A methionine on one of the target's helices lay at the heart of this site, with binder side chains gathered around it and the edge of a strand close by. The target was a methyltransferase domain-containing protein from Xylariales, possibly just one domain of it, and the binder was a 75-residue minibinder.

Target: MATNDNAQSMYMLNSGSAQLEHDRLNLQHYLFNDIMQGDLLPPHIASALDASSTPPRVLEIATGSAIWLTEIAKTLPHDAELVGLDYDTSRFPHSSSLPSNITLRKADMYEPFPSDLLGRFDVVHVRMILFGLKEGHGTDLMRNLMTLLKPGGYLVWVETGPGMH

Starting binder: SIRRTPNGLVAEIRHYGGIGPLILPTPSPDAWDYDALWPAVQAWREAVRAGDRERLAEVEEALQRVVEEADRRAR

Predicted structure:
Amino acid sequence: MATNDNAQSMYMLNSGSAQLEHDRLNLQHYLFNDIMQGDLLPPHIASALDASSTPPRVLEIATGSAIWLTEIAKTLPHDAELVGLDYDTSRFPHSSSLPSNITLRKADMYEPFPSDLLGRFDVVHVRMILFGLKEGHGTDLMRNLMTLLKPGGYLVWVETGPGMH
Amino acid sequence: SIRRTPNGLVAEIRHYGGIGPLILPTPSPDAWDYDALWPAVQAWREAVRAGDRERLAEVEEALQRVVEEADRRAR
């Protein structure tokens, strides 16, 4: 029984530090993966990206450490464009640790997005907006998110059931 | 439950051993009735968090109507 390693892991998870918060986000990613049966995107959306004659363009809102982006980049063509947005950039990995087709940018999802992002993406992925939604601003948020998508693109919003809260 | 608009657009709620994700296709940003869309999305979020499967069926139908209207407006 590896009680030392388990105790140290539990201690880190309980500390409330920036490291604890980072570990929670990574753990949540793997729990989402279990729920999604290993799929990073729903299969029919992934198939639509594969069938397109143009390189896929994918954006993630509240990307955090960008673990979802780095994992989905492995399943996409090398010329795919991936963009991660977050207001809090403290969790961004160093750019040298990212695939060259991933760009991370600071953005406030309640403000108009930079014009070079508008109407550009096949998929906008939203996960982990559990505590950041401003009361009374949901209509404007939805309008804003939709401005990122190409016509015919998809907004994919991942939410979890009671066992995850 | 998967339904299509005349342009093949679908609002989907998927159940991967749990509840989620919500998938919204978009005909164009200007086609949406956002005053109808956000309450339906929020109702979906609440129903997922509560594990309320009967409510999810109601929300899926409401979301599909919002998508159908957006598709019609985009034509």

That methionine was M146. The binder laid a strand along the target's L155 and W157, and set its first helix against M142, M146 and E159. Every structure and outcome we will discuss was computed, and none was measured. Each round made one swap in the parent, meaning the best design up to that point.

## Round 1: R49K

We began on the binder's first helix, where R49 lay against the target's E159 and formed a salt bridge with it. The swap to lysine was predicted to be harmless, and the parent stayed. K49 only grazed the target from E159 to P162, so that salt bridge seemed dispensable.

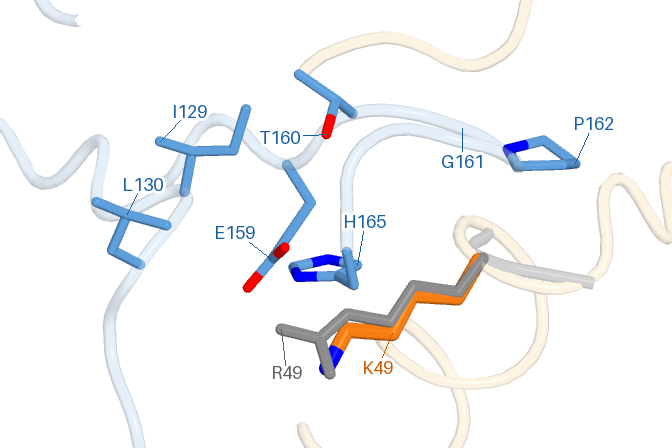
R49K near the target's E159 to P162, with the old side chain gray, the new one orange and target residues blue. Dashes in these pictures mark polar contacts in a single prediction; a bond that most other predictions lack is treated as absent in the text.

## Round 2: W32E

The binder's W32, in the loop before that helix, rested on the target's M146. Replacing it with glutamate was predicted to be very harmful, and the swap was dropped. No reliable bound arrangement emerged. A broad ring suits methionine's greasy side chain, whereas a carboxylate prefers water, so the swap probably removed an important hydrophobic contact.

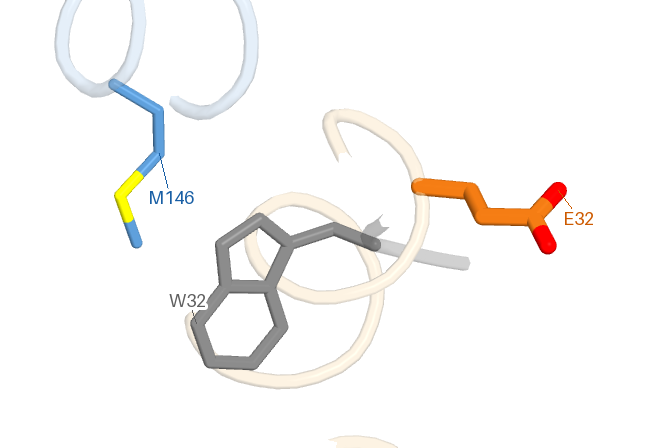
W32E laid onto the parent's pose, beside the target's M146.

## Round 3: R45K

Back on the first helix, R45 leaned on the target's W157 and paired its charge with E159. Lysine performed on a par with the parent in silico and was not kept. It merely brushed L133, W157 and E159. Perhaps the binder's R49, which also reached E159 in the parent, made the loss affordable.

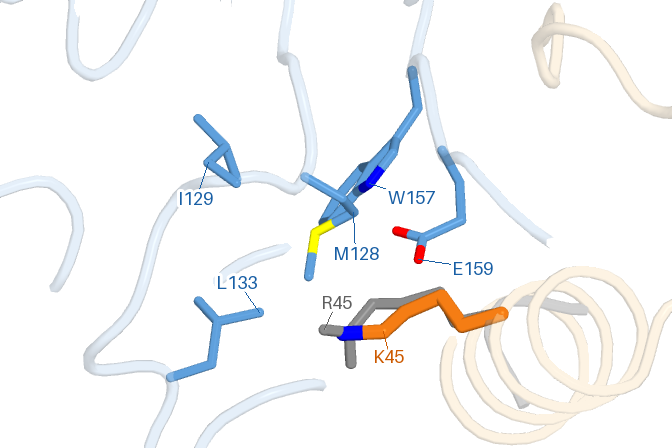
R45K with the target's L133, W157 and E159.

## Round 4: Y34S

Early in the same helix, the binder's Y34 lay across the target's M142, R143 and M146. With serine there, the modelled interface deteriorated severely, and we kept the parent. The variant could not be placed on the target with confidence. Serine was presumably far too short and polar to cover those methionines.

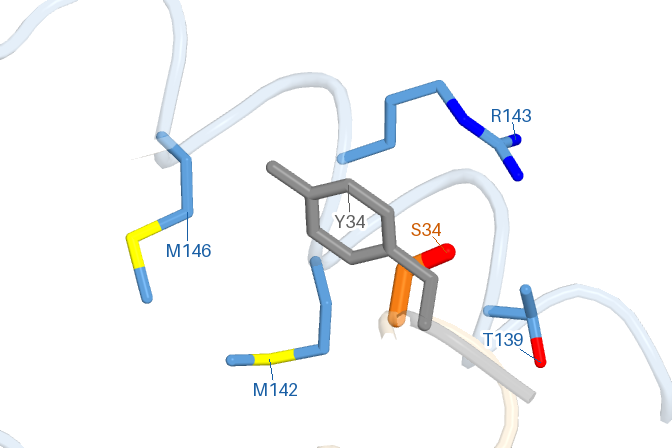
Y34S laid onto the parent's pose, facing the target's M142, R143 and M146.

## Round 5: A50D

The binder's A50, also in the first helix, made only glancing contact with the target's P162. Aspartate was expected neither to help nor to hurt, so the parent stood. D50 stayed just as distant, while the binder's I19 picked up G161. A position this peripheral could probably leave its new charge in water.

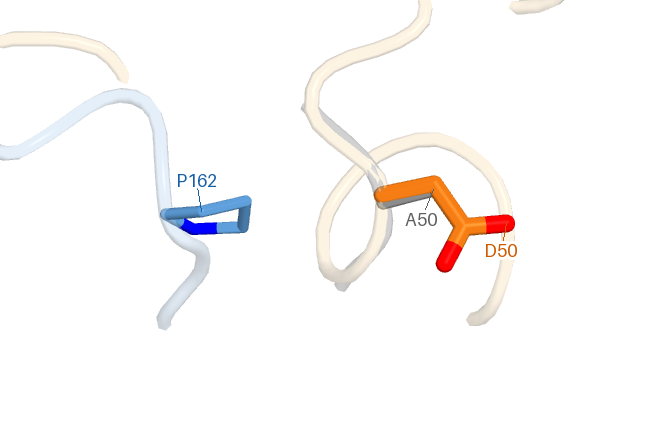
A50D near the target's P162.

## Round 6: Y34H

We returned to Y34 and its contacts with the target's M142, R143 and M146, this time with histidine. The variant underperformed in silico and was set aside. H34 held on to R143 but lost both methionines, although the binder's I19 gained G163 and its T26 gained M146. The smaller, more polar ring apparently did more than serine could, yet less than tyrosine.

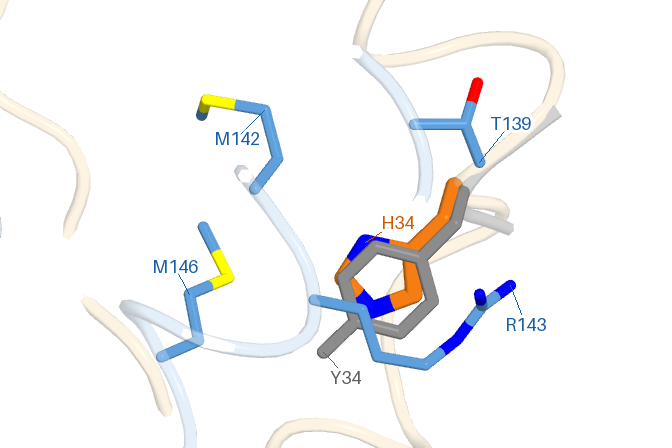
Y34H with the target's T139, M142, R143 and M146.

## Round 7: I23M

On the binder's strand, I23 nestled against the target's P42, I45 and Y154. Methionine was expected to hurt badly, and the parent remained. The prediction gave no trustworthy complex. Both side chains are hydrophobic, so shape was the likely issue: branched isoleucine favors a strand and packs compactly, while methionine is longer and more flexible.

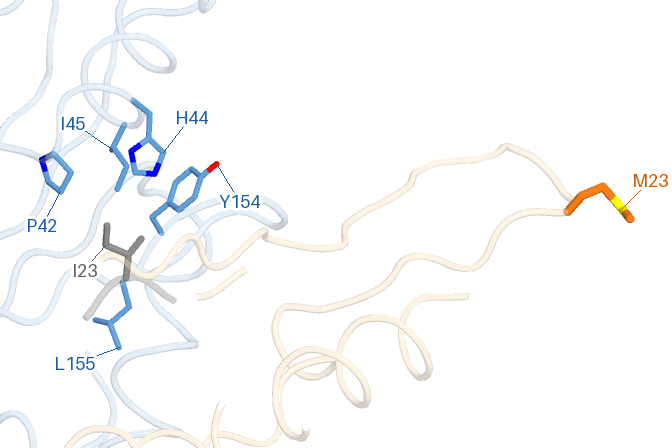
I23M laid onto the parent's pose, among the target's P42, I45 and Y154.

## Round 8: T26N

At the end of that strand, T26 touched the target's L149 and G153 and made backbone hydrogen bonds with G152 and G153. Asparagine outperformed it in silico, and this variant became the parent.

N26 preserved the backbone pairing, lay against M146 and L149, and added hydrogen bonds to the backbone of L149 and K150. Elsewhere, the binder's V41 gained contact with W157. Asparagine's amide reaches farther than threonine's hydroxyl, which plausibly let it satisfy the exposed backbone of this target loop and fasten the strand's end.

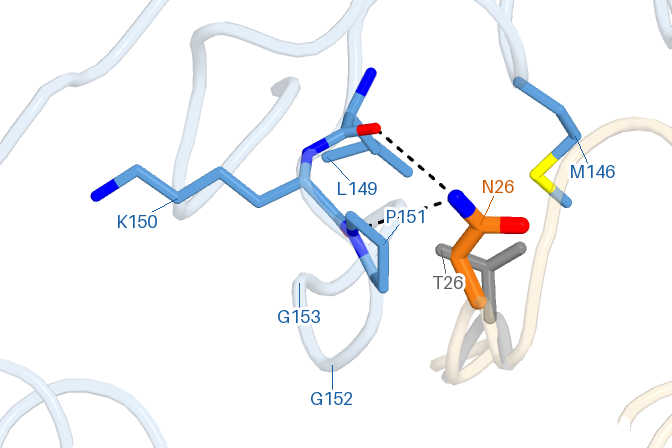
T26N beside the target's M146 and the stretch from L149 to G153.

## Round 9: R49K

In the new parent, the binder's R49 had a hydrogen bond to the backbone of the target's L130 as well as its salt bridge to E159. Lysine again made no appreciable difference in silico and was not adopted. It gave up both interactions and skimmed E159 to P162, suggesting that the extra hydrogen bond mattered little too.

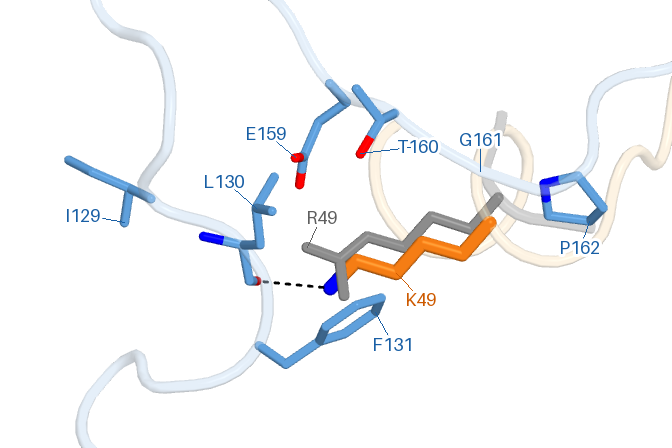
R49K with the target's L130 and E159 to P162.

## Round 10: V48A

Next door on the helix, V48 sat against the target's E159. Trimming it to alanine was predicted to be harmless, though it earned no place in the parent. A48 still reached E159, and the binder's R49 settled against that residue too, while its L24 lost M146. Valine's extra bulk apparently counted for little here.

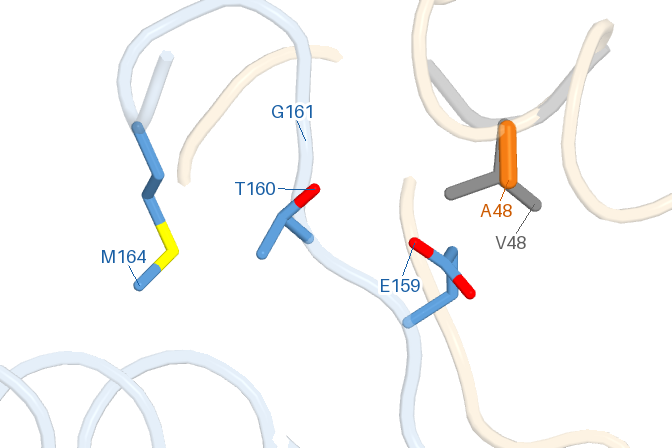
V48A near the target's E159, T160 and G161.

## Round 11: P25D

Within the binder's strand, P25 rested on the target's Y154. Aspartate was predicted to be harmful, and we left it behind. D25 still touched Y154, and the binder's V48 gained T160, but L24 lost M146 and V41 lost W157. A charge probably suited the aromatic ring less well than proline did, and losing proline's rigidity may have loosened the strand.

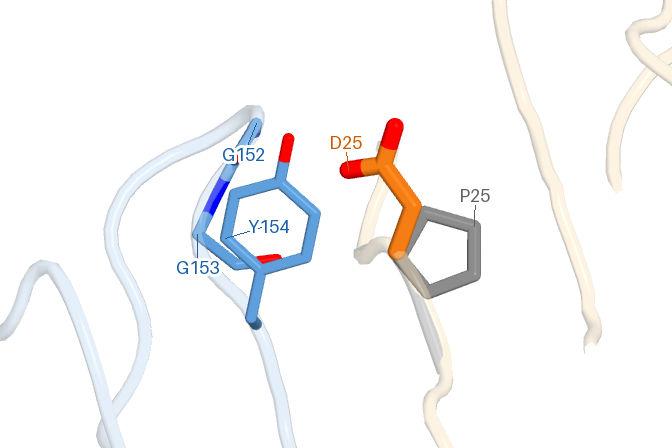
P25D with the target's G152, G153 and Y154.

## Round 12: R14F

In a loop ahead of the strand, the binder's R14 made a hydrogen bond to the target's H44. With phenylalanine, the modelled interface held level, so the parent was unchanged. F14 lay against P42, P43 and H44, while the binder's Y16 gained D39 and L24 lost M146. The new packing may simply have offset what was lost.

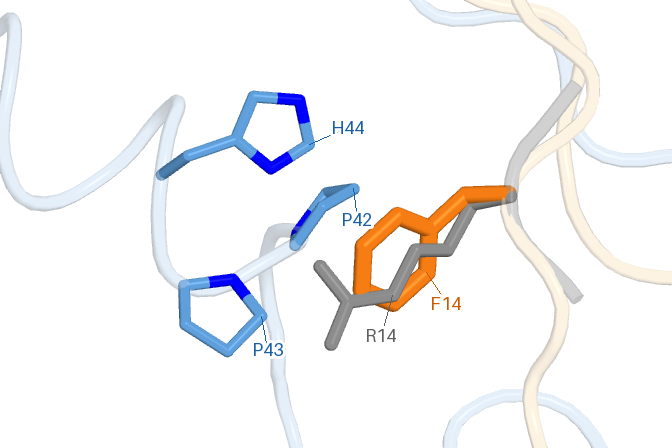
R14F against the target's P42, P43 and H44.

## Round 13: Y34F

Now Y34, still spanning the target's M142, R143 and M146, was changed to phenylalanine. This swap was predicted to be harmless, and the parent kept its tyrosine. F34 reproduced the same contacts. Taken with serine and histidine, this suggested that the position needed a large, mostly nonpolar ring and could spare the hydroxyl.

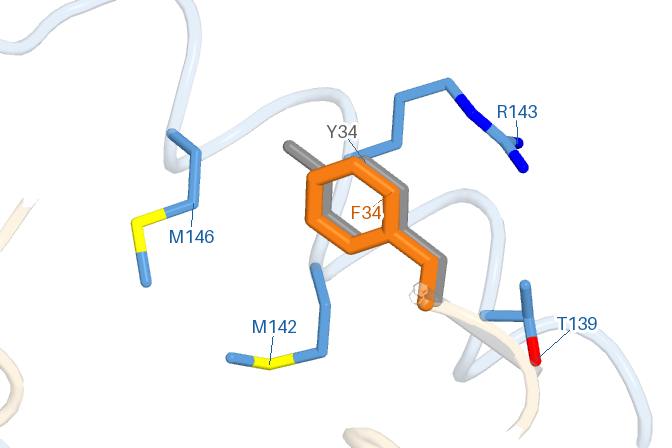
Y34F with the target's M142, R143 and M146.

## Round 14: G20S

The binder's G20, in the loop leading into the strand, had no consistent contact with the target. When it became serine, the modelled interface improved, and the swap was carried forward alongside T26N.

S20 itself hardly reached E159, so its own contacts did not explain the gain. Around it, the binder's G18 formed a backbone hydrogen bond with G161, I19 met F32, and R14 traded its hydrogen bond to H44 for contact with P42. Serine allows fewer backbone conformations than glycine and may have steadied the loop in a useful shape.

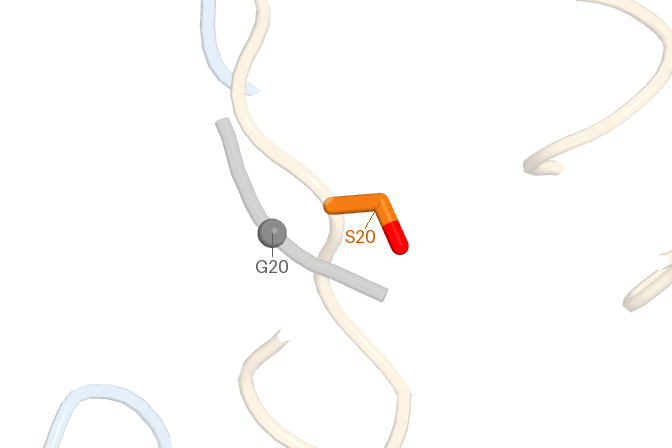
G20S, with no target residue close enough to be drawn.

## Round 15: P21V

The neighboring loop residue, P21, lay on the target's V158 in this parent. Valine roughly matched it in silico and was not retained. V21 kept that contact. The binder's S20 gained a backbone hydrogen bond with E159 and L56 reached M164, but Y16 lost its hydrogen bond to D39 and V41 lost W157. Either compact, nonpolar side chain seemed adequate.

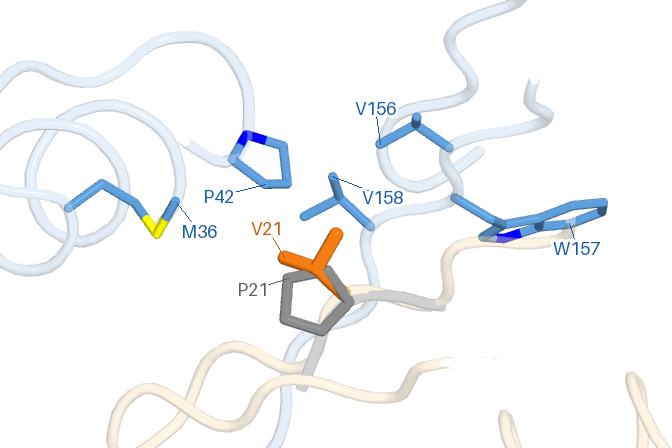
P21V with the target's V156, W157 and V158.

## Round 16: L24N

In the middle of the binder's strand, L24 pressed against the target's M146 and L155 and paired its backbone with L155. Asparagine was expected to hurt greatly, and the parent stayed. No dependable binding position was found. Although close to leucine in size, asparagine would have put an amide among greasy side chains, probably without partners for its hydrogen bonds.

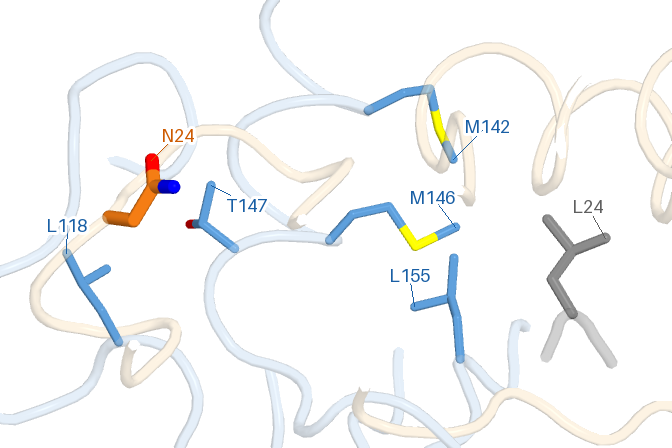
L24N laid onto the parent's pose, near the target's M142, M146 and L155.

## Round 17: R49K

The binder's R49, still salt-bridged to the target's E159, was swapped for lysine in the parent carrying N26 and S20. The predicted effect was negligible, and arginine remained. K49 only brushed T160, G161 and P162, while the binder's R14 gained contact with H44 and R45 stopped leaning on E159. Once again, this salt bridge looked optional.

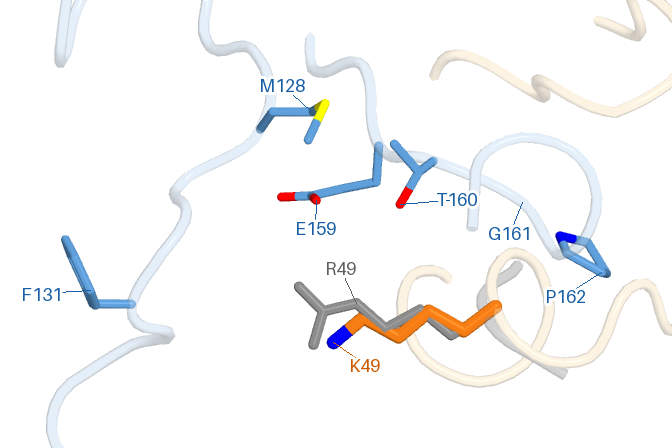
R49K with the target's E159, T160, G161 and P162.

## Round 18: E61D

On the binder's second helix, E61 made no lasting contact with the target. Shortening it to aspartate was predicted to be harmless, and the parent stood. D61 also stayed clear of the target, so a change that preserved the charge presumably had little to disturb.

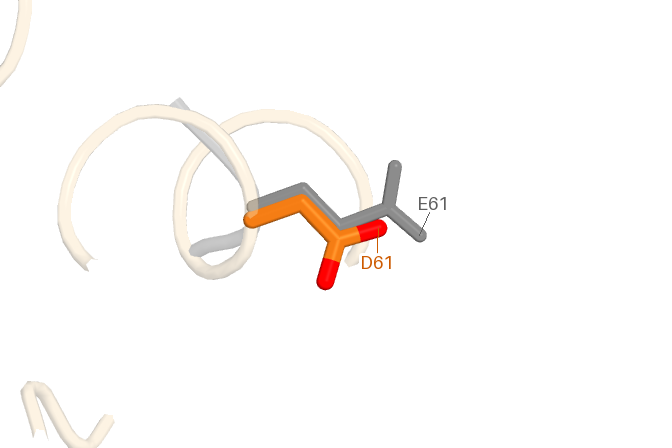
E61D, with no target residue near enough to be drawn.

## What this target wanted

The best design was the one from round 14, carrying T26N and G20S. It far outperformed the starting binder in silico, and its interface was predicted with confidence.

Final binder: SIRRTPNGLVAEIRHYGGISPLILPNPSPDAWDYDALWPAVQAWREAVRAGDRERLAEVEEALQRVVEEADRRAR

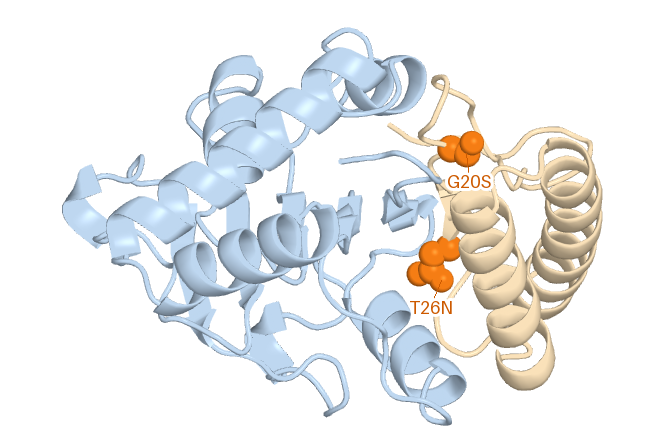
The whole final complex, with the target pale blue, the binder pale orange and the side chains changed from the start as orange spheres.

The predictions favored a binder strand paired with the target's backbone at G152, G153, L155 and W157, with well-fitted nonpolar side chains along it. That meant isoleucine at binder position 23 against P42, I45 and Y154, leucine at 24 against M146 and L155, and proline at 25 on Y154. At 26, they favored asparagine, which could hydrogen bond to the target's loop backbone. In the loop before the strand, serine was preferred to glycine at 20, probably for its effect on shape.

They also favored large rings over the target's methionines: tryptophan at binder position 32, and tyrosine or phenylalanine at 34. The binder's L37, W38 and V41 covered M142 as well, but were never varied. There was more freedom at binder positions 14, 21, 45, 48, 49, 50 and 61. Either salt bridge to the target's E159 could go without a predicted penalty, though they were never removed together.

What the predictions argued against was putting small, polar or charged side chains in place of the nonpolar contacts around the target's M142, M146, Y154 and L155. Even a hydrophobic replacement needed a suitable shape, as methionine at binder position 23 suggested.